Redesigning a nanobody against FK506-binding protein 1

The target, FK506-binding protein 1 from leotiomyceta: MGVEKTIITQGSGPSPQVGQKVTMEYTGWLQKEDGTKGDQFDTSVGRGDFVVNIGVGQVIKGWDEGVTQMKLGEKATLHISPDYGYGPRGFPGAIPPNSTLIFDVELKKIG

The starting nanobody: EVQLVESGGGLVQAGGSLRLSCVASGITKLSEHMAWYRQPPGNERDWVATILGFSTYYADSVKGRFTVSRDNAKNTLYLQMNSLEPEDTATYYCWDYIKDIWGQGTLVTVSS

Structure prediction before any mutation:
């Protein structure tokens, strides 16, 4: 059912607007049937921060909608349904069809 | 209208190397979710490699020989192909998963 955000650490700054550059730290997992984190498919940890323009189709829909709801400095978990992720197609080699995704994310910088 | 444009294909002898490039036309940036596919003559389009954020994935037939990478400053996706074999002969396509757009392809011919 889209993206569900659960705050780990509250932020206090603004939220990014559509098209703004954001600097993020994240780790992504496939969700298991019991709702817990399964196989990790990507992470920025140890690889430099992730910089992207948000809300403009550079990333999956769940990120475009979830990250624009975050405040600067916020850490959160995003639960992303398949239709906001990689859908019935999946993404070859990485994401099976109809995968629900879990991301831990941190909004480190806007701009 | 956004188009992806592949380049770098050509004729190469077995054992050789080529680097393919993929750029988006206009002002559009490549998404963070890109893949390379190839279509051998008379065959279906096959998955070759995926880049998803910081992680890369490869078909078994190309592991250890091909490397997918991106240069964000140049807005360019690359496929480095080493130790080429005649079986690698195909038209190579880049695919932007998020935007669901394909390039027109670049032909790679590997002679024995």
């Amino acid at each position: 059912m889209g993206v569900e955000k659960t705050i780990i650490t509250q932020g206090s700054g603004p939220s990014p607007q559509v098209g703004q550059k954001v600097t993020m730290e994240y780790t992504g997992w496939l969700q298991k049937e019991d709702g817990t984190k399964g196989d990790q498919f990507d992470t920025s940890v140890g690889r430099g921060d992730f910089v992207v323009n948000i809300g403009v189709g550079q990333v999956i829909k769940g990120w475009d909608e979830g990250v624009t709801q975050m405040k600067l400095g916020e850490k959160a978990t995003l639960h992303i349904s398949p239709d906001y992720g990689y859908g019935p197609r999946g993404f070859p080699g990485a994401i099976p069809p109809n995968s629900t995704l879990i991301f831990d994310v941190e909004l480190k910088k806007i701009g | 209208e956004v188009q992806l444009v592949e380049s770098g294909g050509g004729l190469v002898q077995a054992g050789g190397s080529l680097r393919l490039s993929c750029v988006a036309s206009g002002i559009t940036k490549l998404s963070e979710h890109m893949a390379w596919y190839r279509q051998p003559p008379g065959n279906e389009r096959d998955w070759v490699a995926t880049i998803l954020g910081f992680s890369t994935y490869y078909a078994d037939s190309v592991k250890g020989r091909f490397t997918v990478s991106r240069d964000n400053a140049k807005n360019t996706l690359y496929l480095q192909m080493n130790s080429l074999e005649p079986e690698d002969t195909a038209t190579y396509y880049c695919w932007d998963y998020i935007k669901d757009i394909w390039g027109q392809g670049t032909l790679v011919t590997v002679s024995s």

The site combined a strand-and-loop surface around the target's Phe41, Asp42, Arg47 and Phe50, a loop from Gly57 to Ile60, and a stretch from the helical Tyr86 through the loop carrying Arg89 and Phe91. All three of the binder's CDR loops reached it. Numbering is sequential along each chain, not by an antibody scheme. The structures and effects on binding described here were all computed, not measured.

Ala35Arg, in CDR1, ranked worse than the starting design. The alanine had only grazed the target's Phe91, whereas arginine lay against Phe91 and Pro92 and hydrogen-bonded to the Gly90 backbone. However, the binder's Leu52 lost the target's Ile95 and its Trp95 lost Phe91, suggesting that the long side chain disturbed its neighbors.

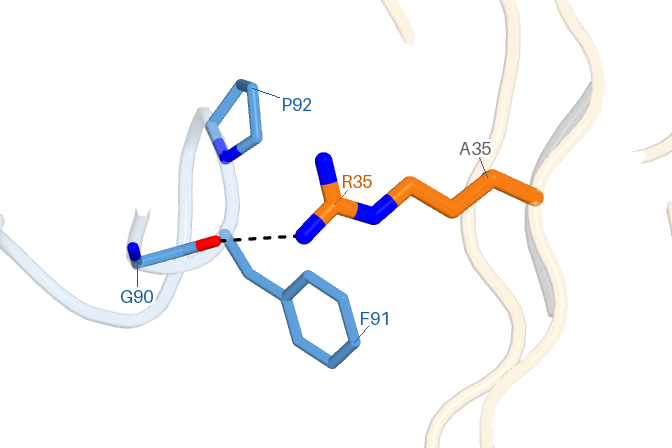
Ala35Arg beside the target's Gly90, Phe91 and Pro92, with the old side chain gray, the new one orange and target residues blue. Only one of the repeated predictions is pictured each time, with dashes for its possible hydrogen bonds; the text follows the consensus of the predictions, so the two can differ.

Glu32Asp + Leu52Gly + Ser55Asn, spanning CDR1 and CDR2, was predicted to bind worse. Leu52 had nestled among the target's Phe41, Asp42, Tyr86, Phe91 and Ile95, and glycine left that largely hydrophobic space empty. Asp32 lost the target's Val59, while Asn55 kept most of serine's hydrogen bonding. The missing leucine was a plausible cause, though it was not isolated.

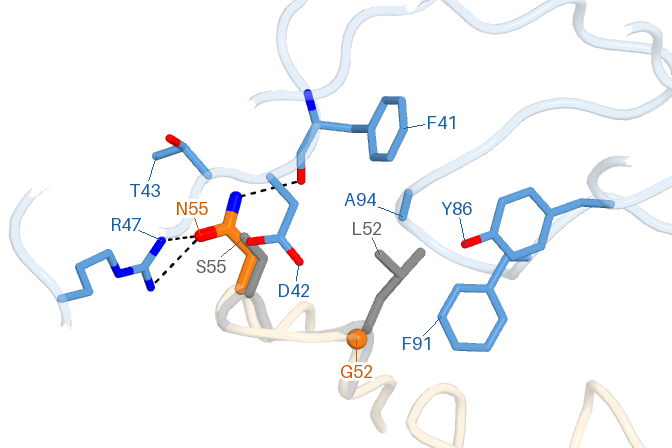
Ser55Asn and Leu52Gly near the target's Phe41, Asp42, Arg47 and Phe91.

Glu32Arg + Gly53Ser + Tyr57Ser, in the same loops, ranked far worse. Arg32 traded contacts with the target's Gln58 and Val59 for a hydrogen bond to its Val51 backbone, and Ser53 gained bonds to its Tyr26 and Asp42. Ser57 bonded to the target's Gly93 but could not reach Phe41 or Ala94 as tyrosine had. The new polar contacts apparently did not make up for the losses.

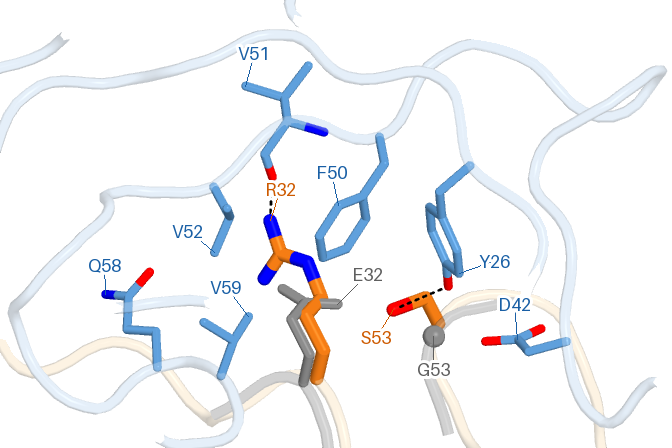
Glu32Arg and Gly53Ser with the target's Tyr26, Asp42, Phe50 and Val51.

Lys29Leu + Tyr57Arg + Tyr97His, one swap in each CDR, was predicted to be neutral. Leu29 settled against the target's Gln58, which lysine had hardly reached. Arg57 preserved tyrosine's contacts and added a bond to the target's Gly93 backbone. His97 still lay against the target's Tyr86 and Phe91, with its hydrogen bond moved from the Tyr86 backbone to that of Gly90. The starting design remained the current lead.

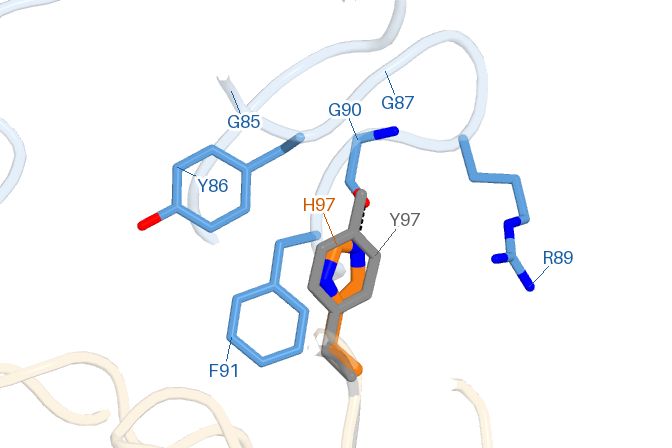
Tyr97His beside the target's Tyr86, Gly90 and Phe91.

Tyr97Asp, in CDR3, was inferior by the score. Aspartate still touched the target's Phe91 but lost both the packing against Tyr86 and the bond to its backbone. A short, negatively charged side chain was probably a poor cover for these aromatic rings.

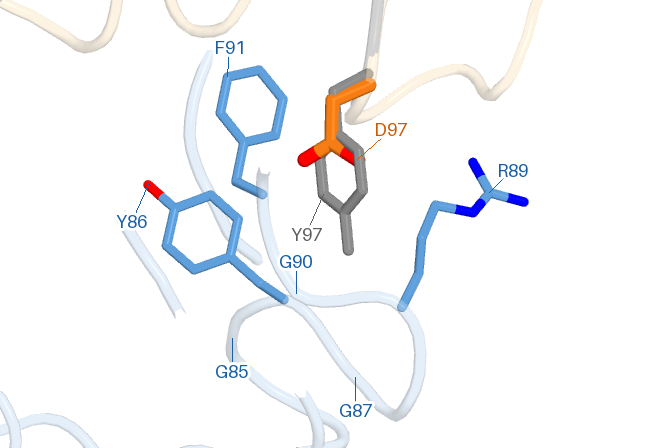
Tyr97Asp near the target's Tyr86 and Phe91.

Phe54Val + Tyr57Ala + Ile98Val, in CDR2 and CDR3, was predicted to bind far worse. Phe54 had rested on the target's Tyr26, Ser44, Arg47 and Phe50, but valine packed only against Arg47, and its backbone bonded to Tyr26 instead of Asp42 and Arg47. Ala57 retained just the target's Gly93, and Val98 lost its Val59 and Ile60. With all three side chains shrinking, the blame could not be divided.

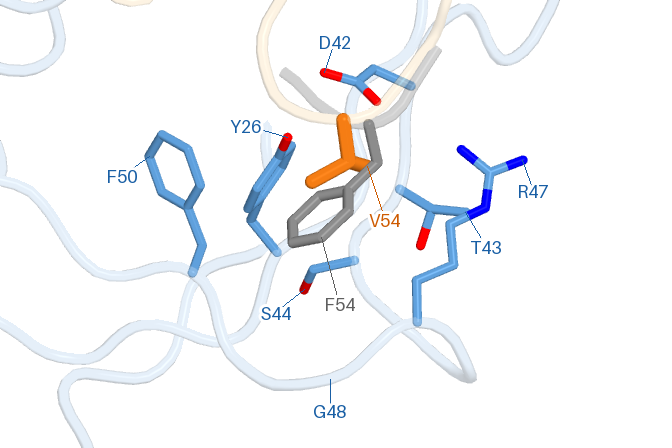
Phe54Val with the target's Tyr26, Ser44, Arg47 and Phe50.

Leu52Asn, in CDR2, was predicted to bind better and became the current lead. Asparagine gave up most of leucine's packing, keeping the target's Phe91, but hydrogen-bonded to its Tyr86. The binder's His33 also gained contact with the target's Val59 and Ile60, including a bond to the Ile60 backbone. The benefit may have come from this polar arrangement of positions 33 and 52 together.

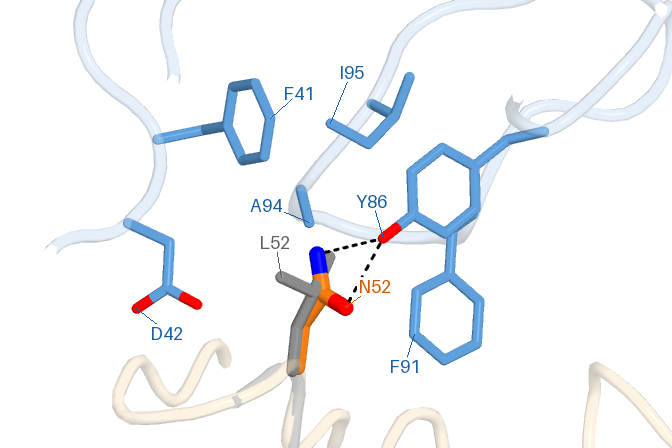
Leu52Asn among the target's Phe41, Tyr86, Phe91 and Ile95.

Ile51Asp + Phe54Gly + Tyr57Asn, all in CDR2, ranked far worse. The variant could not be placed reliably on the target, so its contacts were unknown. It removed two aromatic rings from the interface and put a charge at a position that had scarcely met the target, which might have unsettled the loop itself.

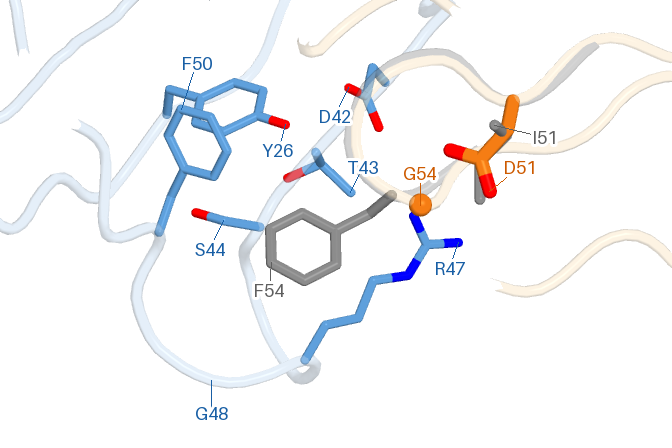
Phe54Gly and Ile51Asp, laid onto the earlier design's pose, near the target's Tyr26, Asp42, Arg47 and Phe50.

Tyr97Asp, now on the Asn52 background, was predicted to be deleterious. This time aspartate formed a salt bridge with the target's Arg89, but it again abandoned Tyr86, and the binder's His33 lost its bond to the target's Ile60. Pairing the charge apparently did not replace what tyrosine had supplied.

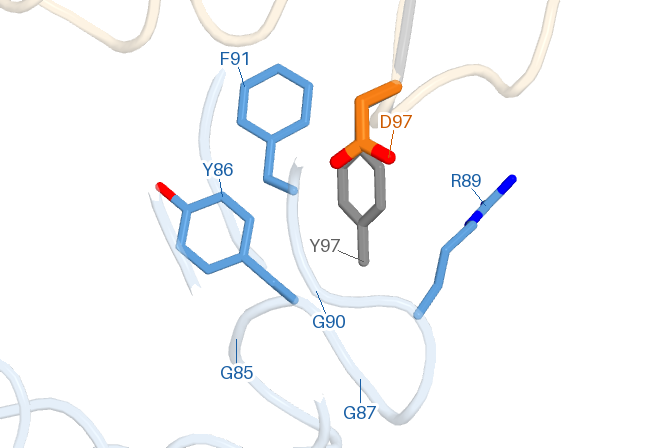
Tyr97Asp beside the target's Tyr86, Arg89 and Phe91.

Asn52Leu + Tyr97Leu + Ile98Val, in CDR2 and CDR3, ranked worse. Leu52 recovered its broad packing at the expense of the hydrogen bond to the target's Tyr86. Leu97 covered the target's Tyr86 and Phe91 but had no polar group to bond with the backbone there. Both Val98 and the binder's His33 lost the target's Ile60.

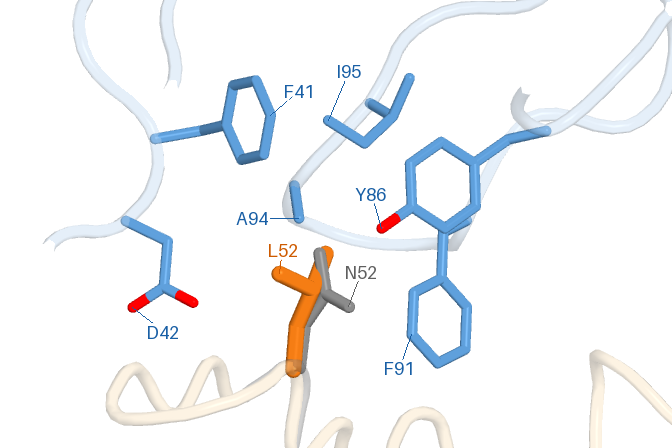
Asn52Leu among the target's Phe41, Asp42, Tyr86, Phe91 and Ile95.

His33Phe, in CDR1, ranked about level with the current lead and was not kept. Phenylalanine stayed against the target's Val59, Tyr86 and Phe91 but gave up histidine's hydrogen bonds to Tyr86 and Ile60. Those bonds therefore seemed dispensable, at least with a hydrophobic ring in their place.

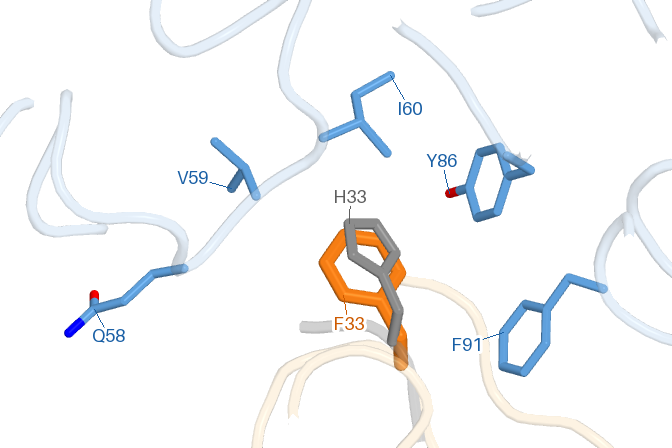
His33Phe with the target's Val59, Ile60, Tyr86 and Phe91.

Tyr57Phe, in CDR2, was predicted to be neutral and was set aside. Removing the hydroxyl broke the hydrogen bond to the target's Phe41 backbone, while the ring still lay over Gly93 and Ala94. That coverage probably mattered more than the bond.

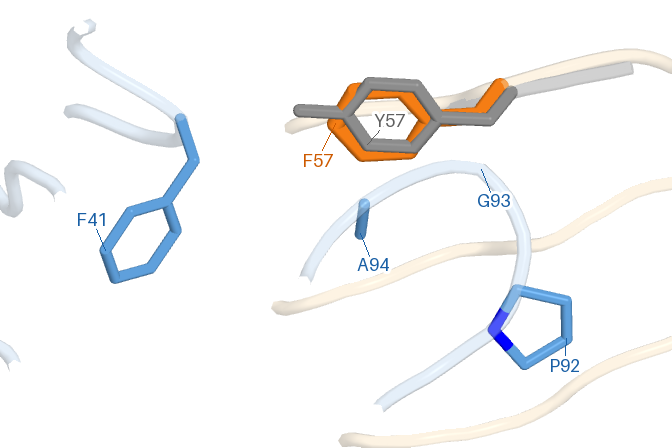
Tyr57Phe near the target's Phe41, Gly93 and Ala94.

Glu32Asp + His33Asn + Asn52Leu, in CDR1 and CDR2, was superior by the score and became the current lead. Asp32 kept the target's Phe50 but released Gln58 and Val59. Asn33 held on to the target's Tyr86 and Phe91, including the Tyr86 hydrogen bond, while leaving Val59 and Ile60. Leu52 exchanged its predecessor's bond to Tyr86 for packing against the target's Phe41, Asp42 and Ile95. Since leucine had been inferior to asparagine alongside His33, its value may have depended on its neighbors.

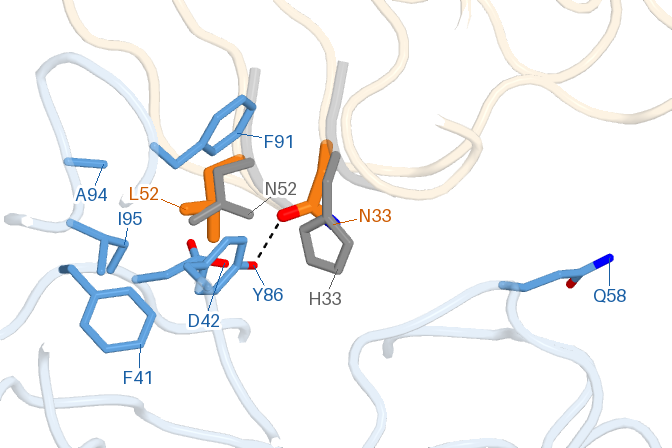
Asn52Leu and His33Asn with the target's Phe41, Tyr86, Phe91 and Ile95.

Ser31Ile + Phe54Arg + Tyr97Arg, across all three CDRs, was predicted to bind better and took over as the current lead. Ile31 made no lasting contact, where serine had brushed the target's Gln58. Arg54 left the target's Tyr26 and Phe50 but hydrogen-bonded to the backbone of its Arg47, Gly48 and Asp49. Arg97 preserved tyrosine's contacts and added a bond to the target's Gly90 backbone, despite lying near the like-charged Arg89. Arginine suits exposed loops because its stem can pack while its tip donates bonds to carbonyls, although no swap here could be credited alone.

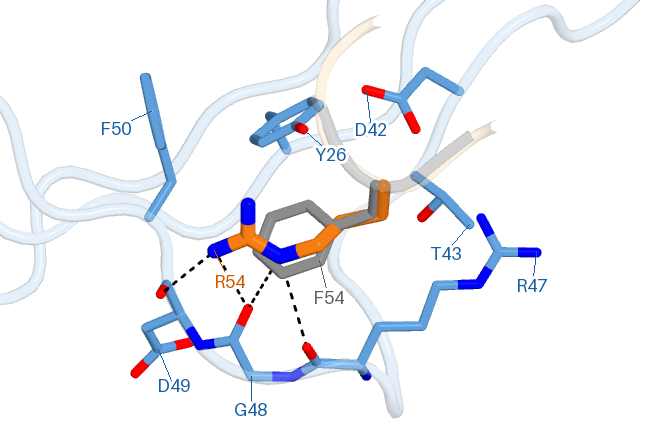
Phe54Arg beside the target's Asp42, Arg47, Gly48 and Asp49.

Leu30Ile + Leu52Phe + Ser55Ala, in CDR1 and CDR2, was inferior by the score. Ile30 exchanged the target's Gln58 for its Phe50, which the binder's Asp32 lost. Phe52 kept leucine's contacts and added the target's Ala94. Ala55 retained only a bond from its backbone to the target's Asp42, losing serine's other links to Phe41, Asp42 and Arg47. The missing hydroxyl was a likely cost, though crowding by phenylalanine was also possible.

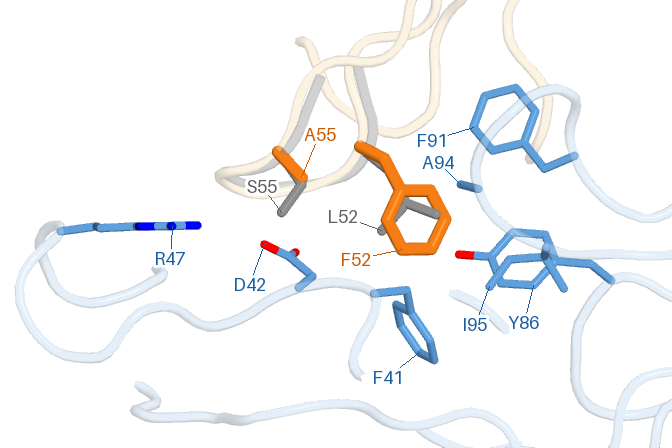
Leu52Phe and Ser55Ala near the target's Phe41, Asp42, Arg47 and Ala94.

Asp100Arg, in CDR3, ranked about the same, so aspartate stayed. The salt bridge to the target's Arg89 disappeared, and the new arginine found no stable partner. Arg89 also lost contact with the binder's Trp95 and no longer sat close to its Arg97, so reduced repulsion may have offset the losses.

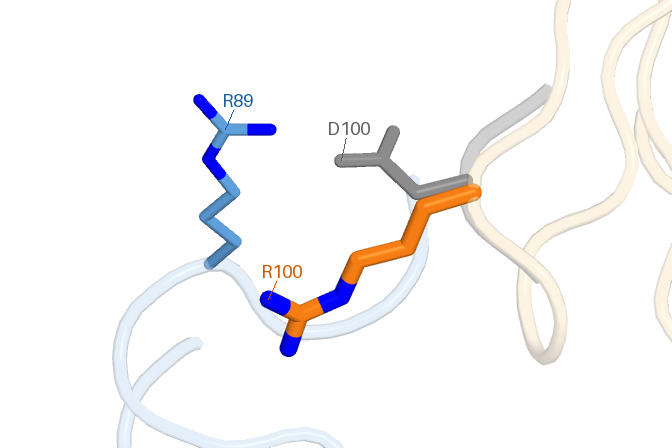
Asp100Arg and the target's Arg89.

Leu52Ile, in CDR2, was predicted to be neutral and was not adopted. Isoleucine met the same hydrophobic residues of the target, Phe41, Tyr86, Phe91 and Ile95, while trading Asp42 for Ala94. The space seemed to accept either shape.

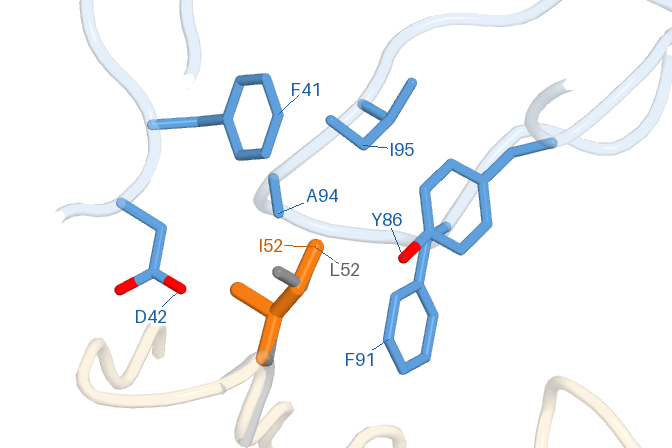
Leu52Ile among the target's Phe41, Tyr86, Phe91, Ala94 and Ile95.

Asn33Gln + Ser55Gly + Tyr57Arg, in CDR1 and CDR2, was predicted to bind far worse. Gln33 still packed against the target's Tyr86 and Phe91 but lost the hydrogen bond to Tyr86, and Gly55 kept only its backbone bond to the target's Asp42. Arg57 made the same contacts as in the earlier neutral variant, so suspicion fell more on the other two swaps.

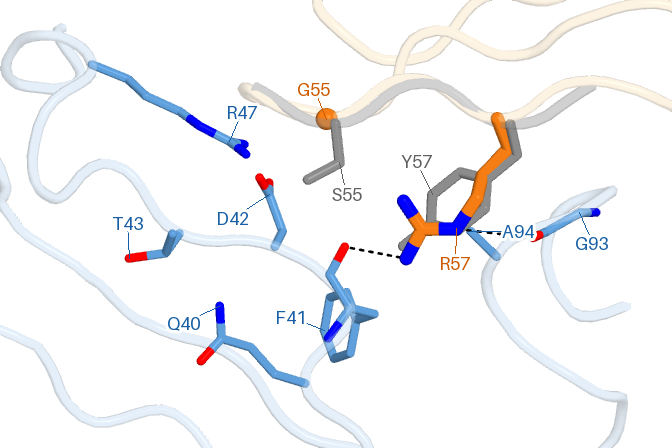
Tyr57Arg and Ser55Gly near the target's Phe41, Asp42, Arg47 and Gly93.

The best design overall carried Ser31Ile + Glu32Asp + His33Asn + Phe54Arg + Tyr97Arg, with position 52 back at leucine. It ranked far better than the start, and its interface was predicted with confidence.

Its sequence: EVQLVESGGGLVQAGGSLRLSCVASGITKLIDNMAWYRQPPGNERDWVATILGRSTYYADSVKGRFTVSRDNAKNTLYLQMNSLEPEDTATYYCWDRIKDIWGQGTLVTVSS

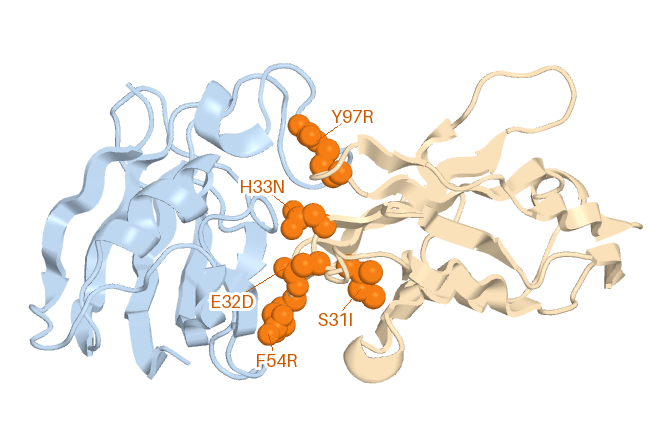
The whole final complex, with the target pale blue, the binder pale orange and side chains that differ from the start as orange spheres.

For this target, the predictions favored surrounding its Tyr86 and Phe91 with binder positions 33, 52 and 97. The best combination paired a compact hydrogen-bonding asparagine at 33 with leucine or isoleucine at 52, although asparagine at 52 was preferred to leucine beside His33. Position 97 did well with a large side chain able both to pack and to bond to the backbone, such as tyrosine or arginine. The binder's Trp47, Thr50 and Trp95 also lay along the target's Phe91 loop but were never varied.

Elsewhere in the binder, the predictions favored a large residue at 54, with arginine reaching the target's Arg47 to Asp49 backbone, and serine at 55 beside its Asp42. They also favored an aromatic or long side chain at 57 over the target's Gly93 and Ala94, and isoleucine at 98 against its Val59 and Ile60. The clearest things to avoid were arginine at 35 and aspartate at 97. Shrinking 54, 55, 57 or 98 also accompanied worse predictions, though always alongside other swaps, and a salt bridge to the target's Arg89 appeared to be optional.